# Side-chain swaps in a minibinder against dTDP-4-dehydrorhamnose 3,5-epimerase

The binder covered a stretch of bacterial dTDP-4-dehydrorhamnose 3,5-epimerase where loops, strands and short helical segments present a mix of nonpolar, polar and charged side chains. All structures and binding outcomes described here were predicted computationally, not measured.

Target sequence: MHITETGLPGLRLLTPQAHRDERGFFLETYRESFFDTLTHGQRFVQDNHARSEDAGVLRGLHFQLPPMTQAKLVWAVQGSIYDVAVDLREGSPTFGRWFGCTLTAASFQRIYVPRGFAHGYMTLEPGTEVMYKVDAYYAPALEQGLPWNDPDIGITWPDMTPILSAKDQRHGTFRDFRTPFSFTPDTEHA

Starting binder, 66 residues: SYDPPPEKGDSPAARRARLIEEKRDAVRFLTAALARAMREGYLQRTVELLATLLVEAQERLAELTQ

In silico complex, binder last:
Amino acid sequence: MHITETGLPGLRLLTPQAHRDERGFFLETYRESFFDTLTHGQRFVQDNHARSEDAGVLRGLHFQLPPMTQAKLVWAVQGSIYDVAVDLREGSPTFGRWFGCTLTAASFQRIYVPRGFAHGYMTLEPGTEVMYKVDAYYAPALEQGLPWNDPDIGITWPDMTPILSAKDQRHGTFRDFRTPFSFTPDTEHA
Amino acid sequence: SYDPPPEKGDSPAARRARLIEEKRDAVRFLTAALARAMREGYLQRTVELLATLLVEAQERLAELTQ
């Protein structure tokens, strides 16, 4: 498993070793002993699978409040997404900054999103399927969001007309947001 | 995050009943979460946010059950 830094502390791209032959491929999607150092001993407890029929489906930006704050491990198993994370950790050197990347089923690349980030994605192809792991159970009472097009975050999305849920069109702005998350410097050594 | 599609074909009565159940669950969950946050010494702004969410859920439940 190869780790690529993103410039936002703790937000990381992961590329697994895929084993290929004429029949297809095999790779490990998750190995606890590898992820323990990234997660600081937090365990993933729930796996989710989503399919979007159209290109341009935009889900986000989402996070869960303490005590059910979530880290996520996200990848595409069919099609492709533009995946975005926003640093919401007070005291972070990159607070309010965002990172975006294209994740495709063919690249096998996944993104590890630490606790304290908002997350979302836009599908780039019809029939795109996304899988992700979370380290805290879904808690609808603690679910919150920020606008995908928030002018103070300033995300540059692919040039497509987005398809959003009503909920994702009604989030409060970043300007009015008082983050419940705090940055803890990561002293992890490889 | 968890973002399921809305259920299709719900009658108004079935949708109201589901909303009532969801708000009852939210009140129960937020009551426990707030108690935990106070006990474990969470940041004051987090405690206040949980308390605000609890009040909003209680008010919504009262409206739905009038």
């Amino acid at each position: 498993m190869h780790i690529t830094e993103t410039g936002l502390p703790g937000l990381r791209l992961l590329t697994p070793q895929a084993h290929r032959d004429e029949r297809g491929f095999f790779l490990e999607t998750y190995r606890e002993s590898f992820f323990d150092t990234l997660t600081h001993g937090q365990r993933f407890v729930q796996d989710n699978h989503a399919r979007s029929e159209d290109a341009g489906v935009l889900r986000g930006l989402h996070f869960q409040l303490p005590p059910m704050t979530q880290a996520k491990l996200v990848w595409a198993v069919q099609g492709s997404i533009y995946d975005v994370a926003v640093d919401l950790r007070e005291g972070s050197p990159t607070f309010g900054r965002w990172f975006g990347c294209t994740l495709t089923a063919a690249s096998f690349q996944r993104i590890y999103v630490p606790r304290g980030f908002a997350h979302g994605y836009m599908t780039l192809e019809p029939g795109t399927e996304v899988m992700y792991k979370v380290d805290a159970y879904y808690a609808p009472a603690l679910e919150q969001g920020l606008p995908w097009n928030d002018p103070d975050i300033g995300i540059t999305w692919p040039d497509m007309t987005p398809i959003l849920s009503a909920k994702d069109q009604r989030h409060g702005t970043f300007r009015d947001f008082r983050t419940p998350f705090s940055f803890t410097p990561d002293t992890e050594h490889a | 995050s968890y973002d399921p599609p809305p259920e299709k074909g719900d009658s108004p009565a079935a949708r109201r009943a589901r909303l009532i159940e969801e708000k009852r669950d939210a009140v129960r969950f937020l009551t426990a979460a707030l108690a935990r946050a106070m006990r474990e010494g969470y940041l004051q702004r987090t405690v206040e946010l949980l308390a605000t969410l609890l009040v909003e859920a209680q008010e919504r439940l009262a409206e739905l059950t009038q």

The binder met the target with its N-terminal tail, two helices and the loop between them. In each round a script applied one or more swaps to the parent, meaning the best design so far.

## Round 1: L50A

Leu50, in the binder's second helix, only grazed target Pro66 and Leu142. Carrying L50A, the modelled complex appeared far less stable than the parent, and the swap was dropped. No reliable pose emerged. Such light contacts hardly explain the loss, though leucine may have supported the binder's own helix packing.

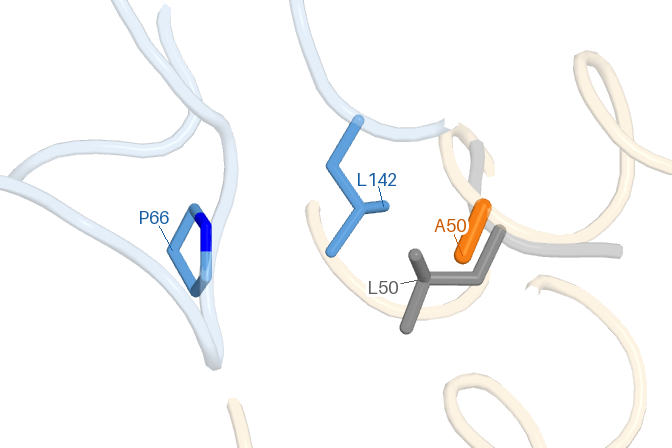
L50A near target Pro66 and Leu142, with the old side chain gray, the new one orange and target residues blue. The close-ups each come from a single predicted structure, whose polar contacts are dashed; the text follows the consensus of the predictions, so the two can differ.

## Round 2: Y42I

Tyr42, in the binder's connecting loop, rested on target Pro66 and Pro67. In the Y42I variant, predicted binding was about as strong as in the parent, which stayed. Isoleucine covered the same prolines, suggesting that this contact needed nonpolar surface more than an aromatic ring.

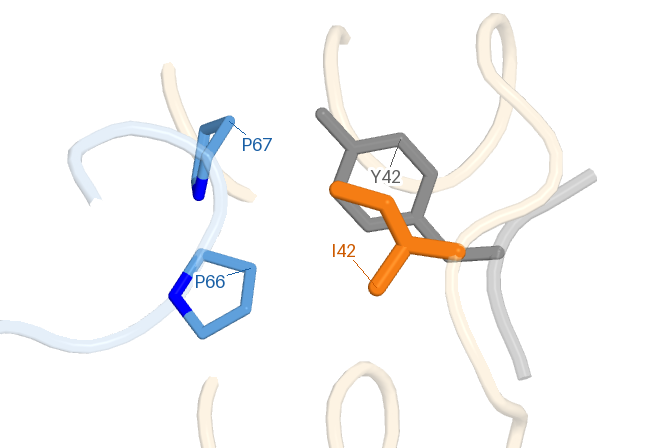
Y42I beside target Pro66 and Pro67.

## Round 3: F29K

Phe29, in the binder's first helix, lay against target Met68, Ala139 and Leu142. The predicted outcome for F29K, relative to the parent, was a large loss, and it was discarded. The variant could not be placed with confidence, probably because burying a charge in this nonpolar patch is costly.

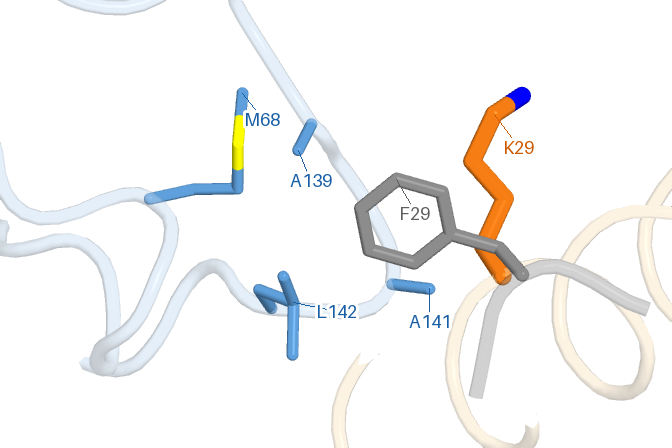
F29K with target Met68, Ala139, Ala141 and Leu142.

## Round 4: Y2F

Tyr2, in the binder's tail, leaned on target Tyr138. When Y2F was applied, computed binding stayed about flat, and the parent was retained. Phenylalanine just brushed target Arg59, Tyr132 and Tyr138. Binder Ser1 and Asp3 lost backbone hydrogen bonds to target Tyr132 and Arg59, respectively, at little apparent cost.

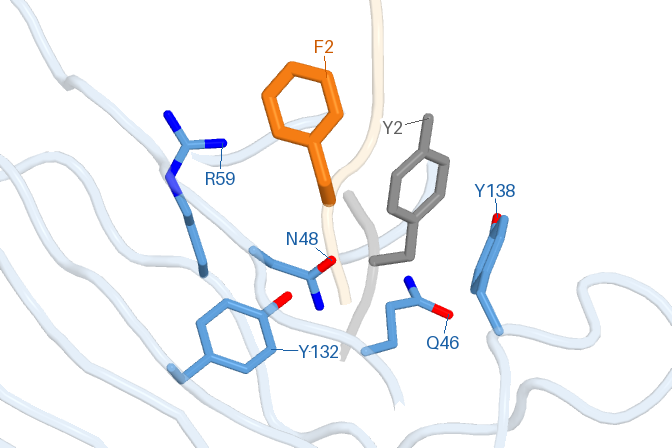
Y2F among target residues including Arg59, Tyr132 and Tyr138.

## Round 5: D3P and L30E

Asp3 in the binder's tail made a salt bridge and a backbone hydrogen bond with target Arg59, touched His62 and sat near the like-charged Asp168. Binder Leu30, in the first helix, contacted target Ala141. Predicted affinity for D3P with L30E was sharply down on the parent, and neither swap was kept.

The variant had no dependable pose. Proline removes a charge and a backbone NH, while glutamate puts a charge at a nonpolar contact, so either or both could have been responsible.

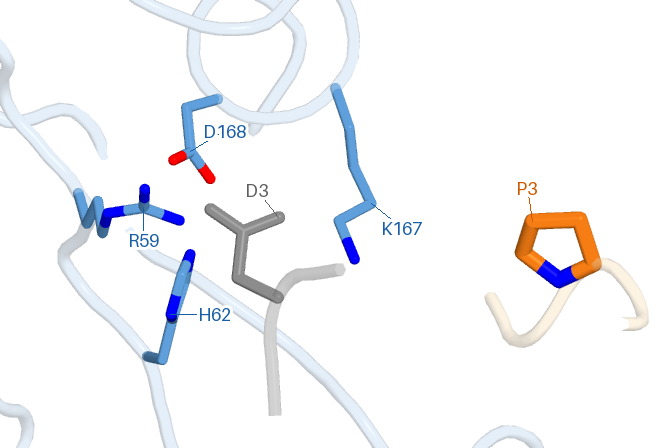
D3P laid onto the earlier design's pose, with target Arg59, His62, Lys167 and Asp168.

## Round 6: Y2I

This swap again replaced binder Tyr2, the neighbour of target Tyr138. Carrying Y2I, the modelled complex appeared about as stable as the parent, which remained. Isoleucine touched target Ala50 and Arg59 and made a backbone hydrogen bond to Tyr132, while binder Asp3 lost some contacts. The tail seemed to have several comparable arrangements.

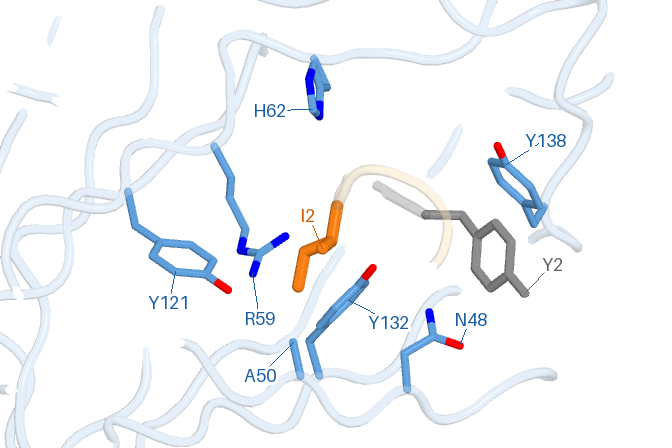
Y2I among target residues including Ala50, Arg59, Tyr132 and Tyr138.

## Round 7: T46V

Thr46, in the binder's second helix, sat against target Pro66. In the T46V variant, predicted binding was stronger than in the parent, and it became the new parent. Valine kept that contact and also reached target Pro180. It resembles threonine in shape but has a methyl in place of the hydroxyl, which likely suited the two nonpolar proline rings.

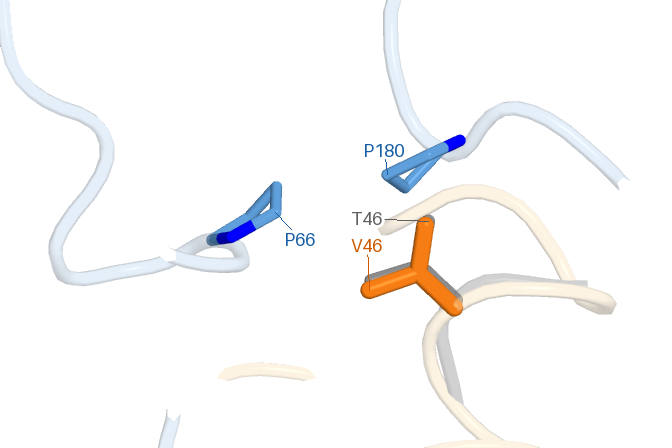
T46V with target Pro66 and Pro180.

## Round 8: D3T and Y42W

Binder Asp3 paired with target Arg59 and touched His62, while binder Tyr42 covered target Pro66 and Pro67. The computed outcome for D3T with Y42W was a large loss against the parent, and both were dropped.

Trp42 stayed on the prolines, but Thr3 made no lasting contact. Binder Arg36 left target Pro67, and binder Leu49 shifted from target Leu65 to Pro180. The missing salt bridge or the bulkier ring may have been to blame, but neither swap was tested alone.

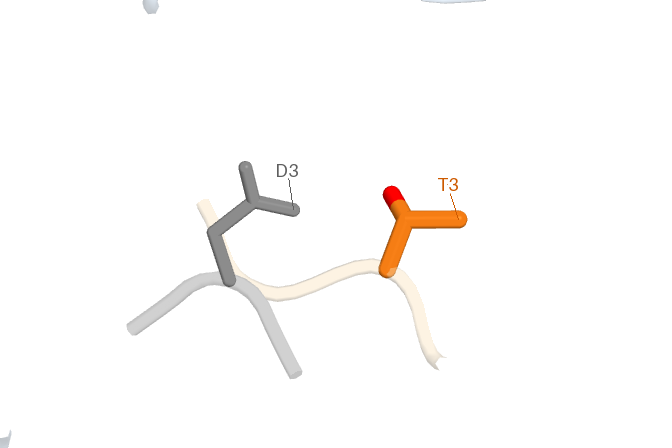
D3T with the old binder laid onto the new pose and no target residue close enough to draw.

## Round 9: L53K

Leu53, in the binder's second helix, lightly touched target Leu65, Ala141 and Gln144. When L53K was applied, predicted binding fell below the parent's, and the swap was set aside. Lysine lay against target Leu65, and binder Ser1 lost a hydrogen bond to the backbone of target His119. The charge may have been poorly accommodated in these largely nonpolar surroundings.

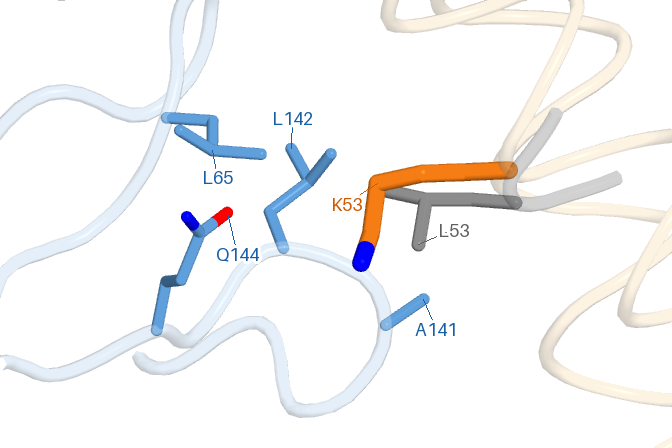
L53K with target Leu65, Ala141, Leu142 and Gln144.

## Round 10: L50Y and L53R

Both binder leucines made glancing contacts, Leu50 with target Pro66 and Leu142, and Leu53 with target Leu65, Ala141 and Gln144. Predicted affinity for L50Y with L53R came out far below the parent's, and the pair was rejected. No trustworthy pose was found. Added bulk or charge could have disturbed the packing, though each swap's share was unknown.

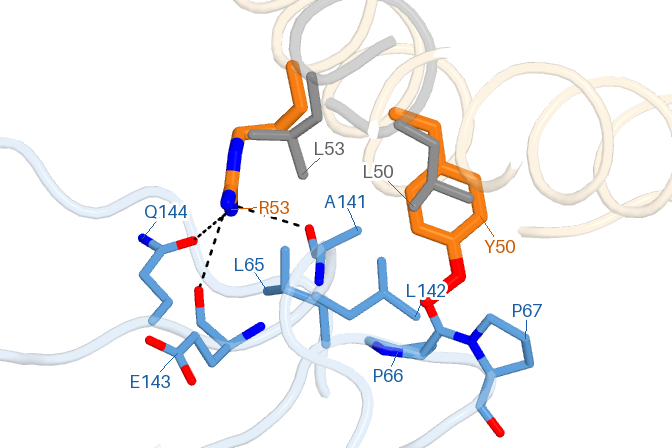
L50Y and L53R with target residues including Leu65, Pro66, Leu142 and Gln144.

## Round 11: L53Y

Here binder Leu53, at the edge of target Leu65, Ala141 and Gln144, changed alone. Carrying L53Y, the modelled complex appeared far less stable than the parent, which stayed. The binder's placement was uncertain. Since tyrosine is uncharged, charge alone could not explain the losses here, and a compact aliphatic shape probably mattered.

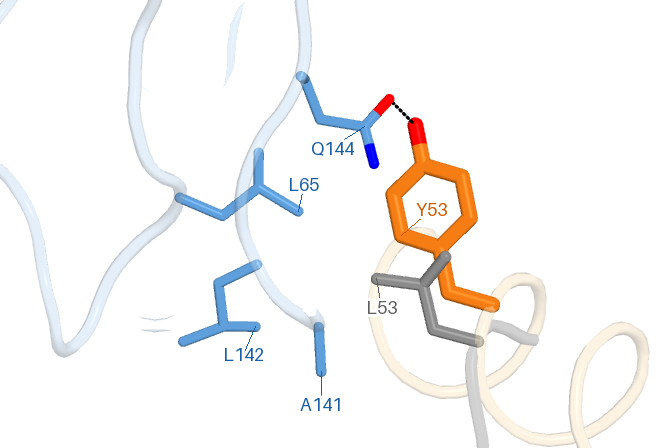
L53Y with target Leu65, Ala141, Leu142 and Gln144.

## Round 12: R36M

Arg36, in the binder's first helix, lay across target Pro67. In the R36M variant, predicted binding was about as strong as in the parent, so the swap was not adopted. Methionine held the same contact, suggesting that arginine had contributed through its carbon chain more than its charge.

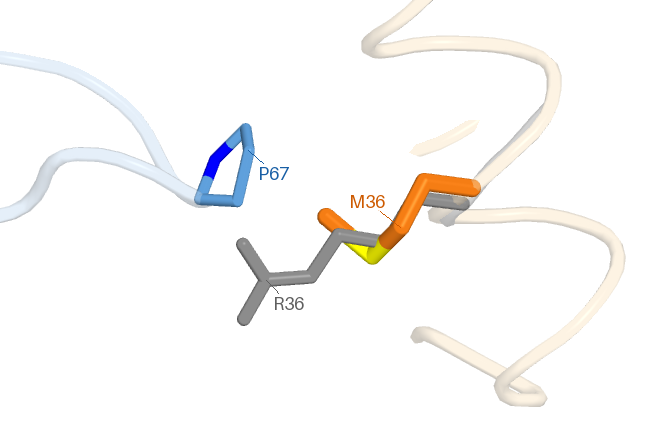
R36M beside target Pro67.

## Round 13: R36H

Histidine next replaced binder Arg36 at target Pro67. The computed outcome for R36H, compared with the parent, was a wash, and the parent stood. The ring also met the proline, so this contact seemed to accept varied chemistry.

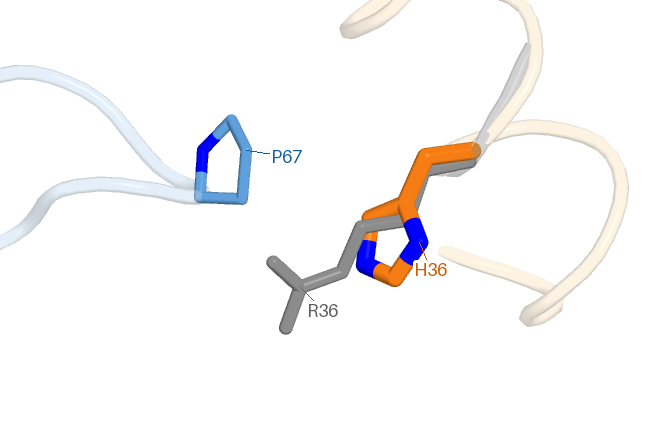
R36H beside target Pro67.

## Round 14: L30V and Y42F

Binder Leu30 contacted target Ala141, and binder Tyr42 rested on target Pro66 and Pro67. When L30V and Y42F were applied, predicted binding stayed roughly level with the parent's, and neither was carried forward. The shorter valine only skimmed target Ala141 and Leu142. Phenylalanine still covered both prolines, suggesting that the tyrosine hydroxyl was dispensable.

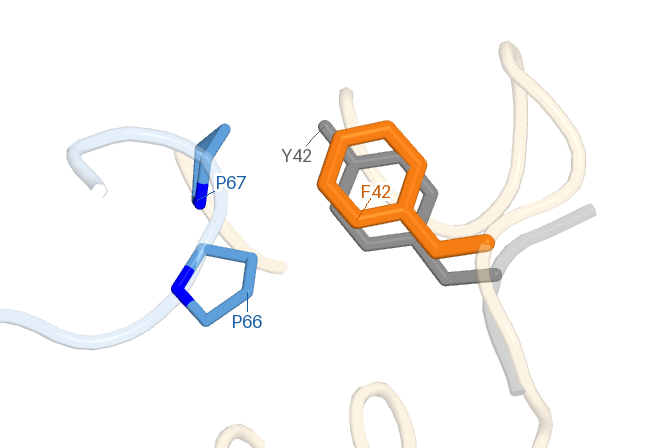
Y42F beside target Pro66 and Pro67.

## Round 15: L49W

Leu49, in the binder's second helix, touched target Leu65. Predicted affinity for L49W was up on the parent, and this variant took its place. Tryptophan kept that contact and extended to target Phe63, Gln144, Phe177 and Pro180. Its broad ring probably filled a mostly nonpolar recess that leucine could not span.

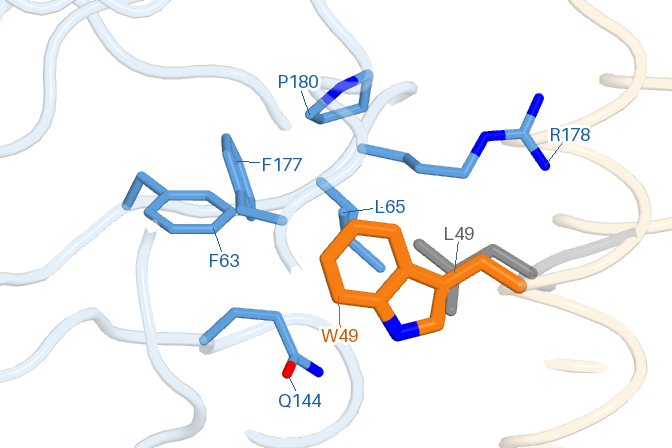
L49W with target Phe63, Leu65, Gln144, Phe177, Arg178 and Pro180.

## Round 16: F29V and R36T

Binder Phe29 lay against target Met68, Ala139 and Leu142, and binder Arg36 against target Pro67. Carrying F29V and R36T, the modelled complex appeared more stable than the parent, and both swaps were kept.

Val29 contacted target Ala141 and Leu142, while Thr36 stayed on the proline. Binder Ala33 now reached target Leu142, and binder Leu50 reached target Leu65. The smaller side chains may have let the helices settle closer, although neither swap could be credited alone.

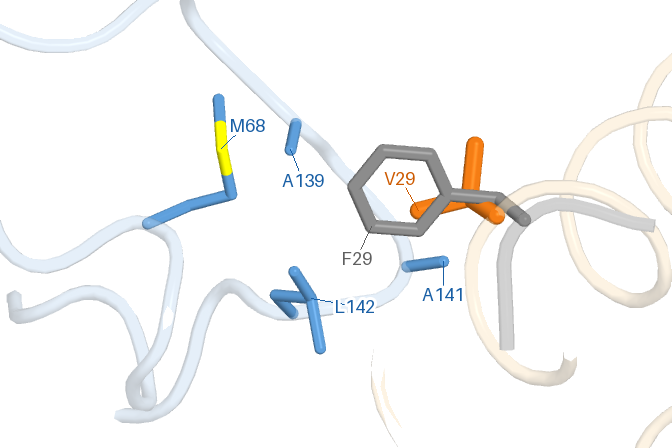
F29V with target Met68, Ala139, Ala141 and Leu142.

## Round 17: P4S and M38R

Pro4 in the binder's tail brushed target Tyr138, and Met38 in its first helix had no persistent target contact. In the variant with P4S and M38R, predicted binding was about as strong as in the parent, which was retained. Neither new residue engaged the target steadily, which likely explained the lack of effect.

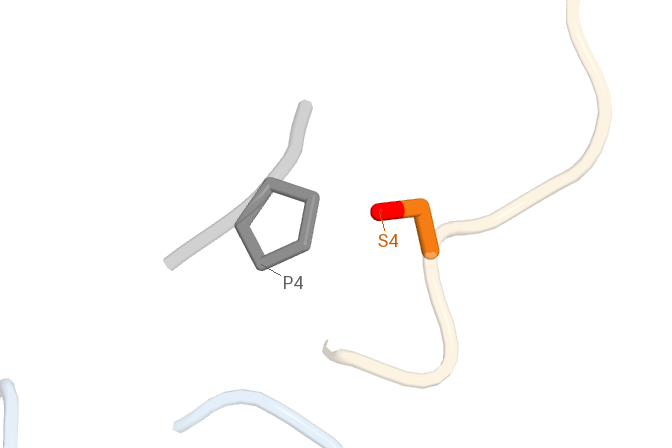
P4S with the old binder laid onto the new pose and no target residue close enough to draw.

## The resulting design: F29V, R36T, T46V and L49W

The best design was the one from round 16, and its predicted binding was far better than that of the start.

Final sequence: SYDPPPEKGDSPAARRARLIEEKRDAVRVLTAALATAMREGYLQRVVEWLATLLVEAQERLAELTQ

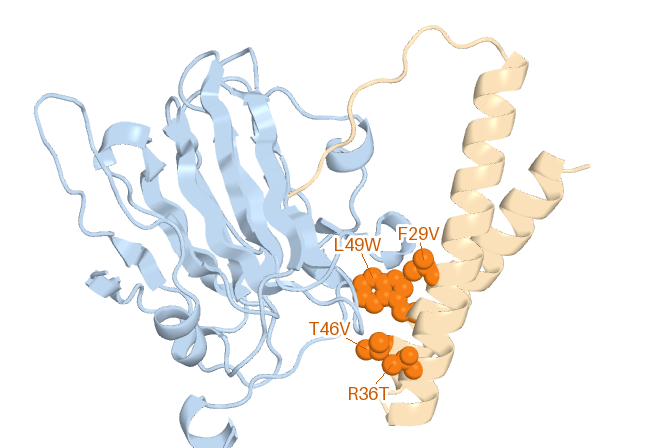
The whole final complex, with the target pale blue, the binder pale orange and side chains that differ from the start as orange spheres.

Its interface was modelled with confidence. Binder Arg45 retained a salt bridge to target Glu90 and a hydrogen bond to the backbone of target Thr179. Binder Ser1 and Tyr2 made backbone hydrogen bonds to target Tyr132, but binder Asp3 no longer paired with target Arg59, leaving the importance of that bridge in doubt.

## What the predictions favored

The predictions favored close nonpolar coverage of target Leu65, Pro66, Pro67, Leu142 and Pro180. On the binder, that meant a large aromatic side chain at position 49, a small nonpolar one at 46, and leucine at 50 and 53. Position 29 suited a hydrophobic residue, with valine doing best in combination with Thr36. Arg45 supplied a persistent polar contact, though it was never varied.

Binder position 36 accepted varied side chains, and positions 2 and 42 tolerated tyrosine, phenylalanine or isoleucine. The predictions argued against lysine at 29, alanine at 50, and a charged or bulky aromatic residue at 53. They also disfavored D3P with L30E, D3T with Y42W, and L50Y with L53R, with the caveat that those swaps were only seen in pairs.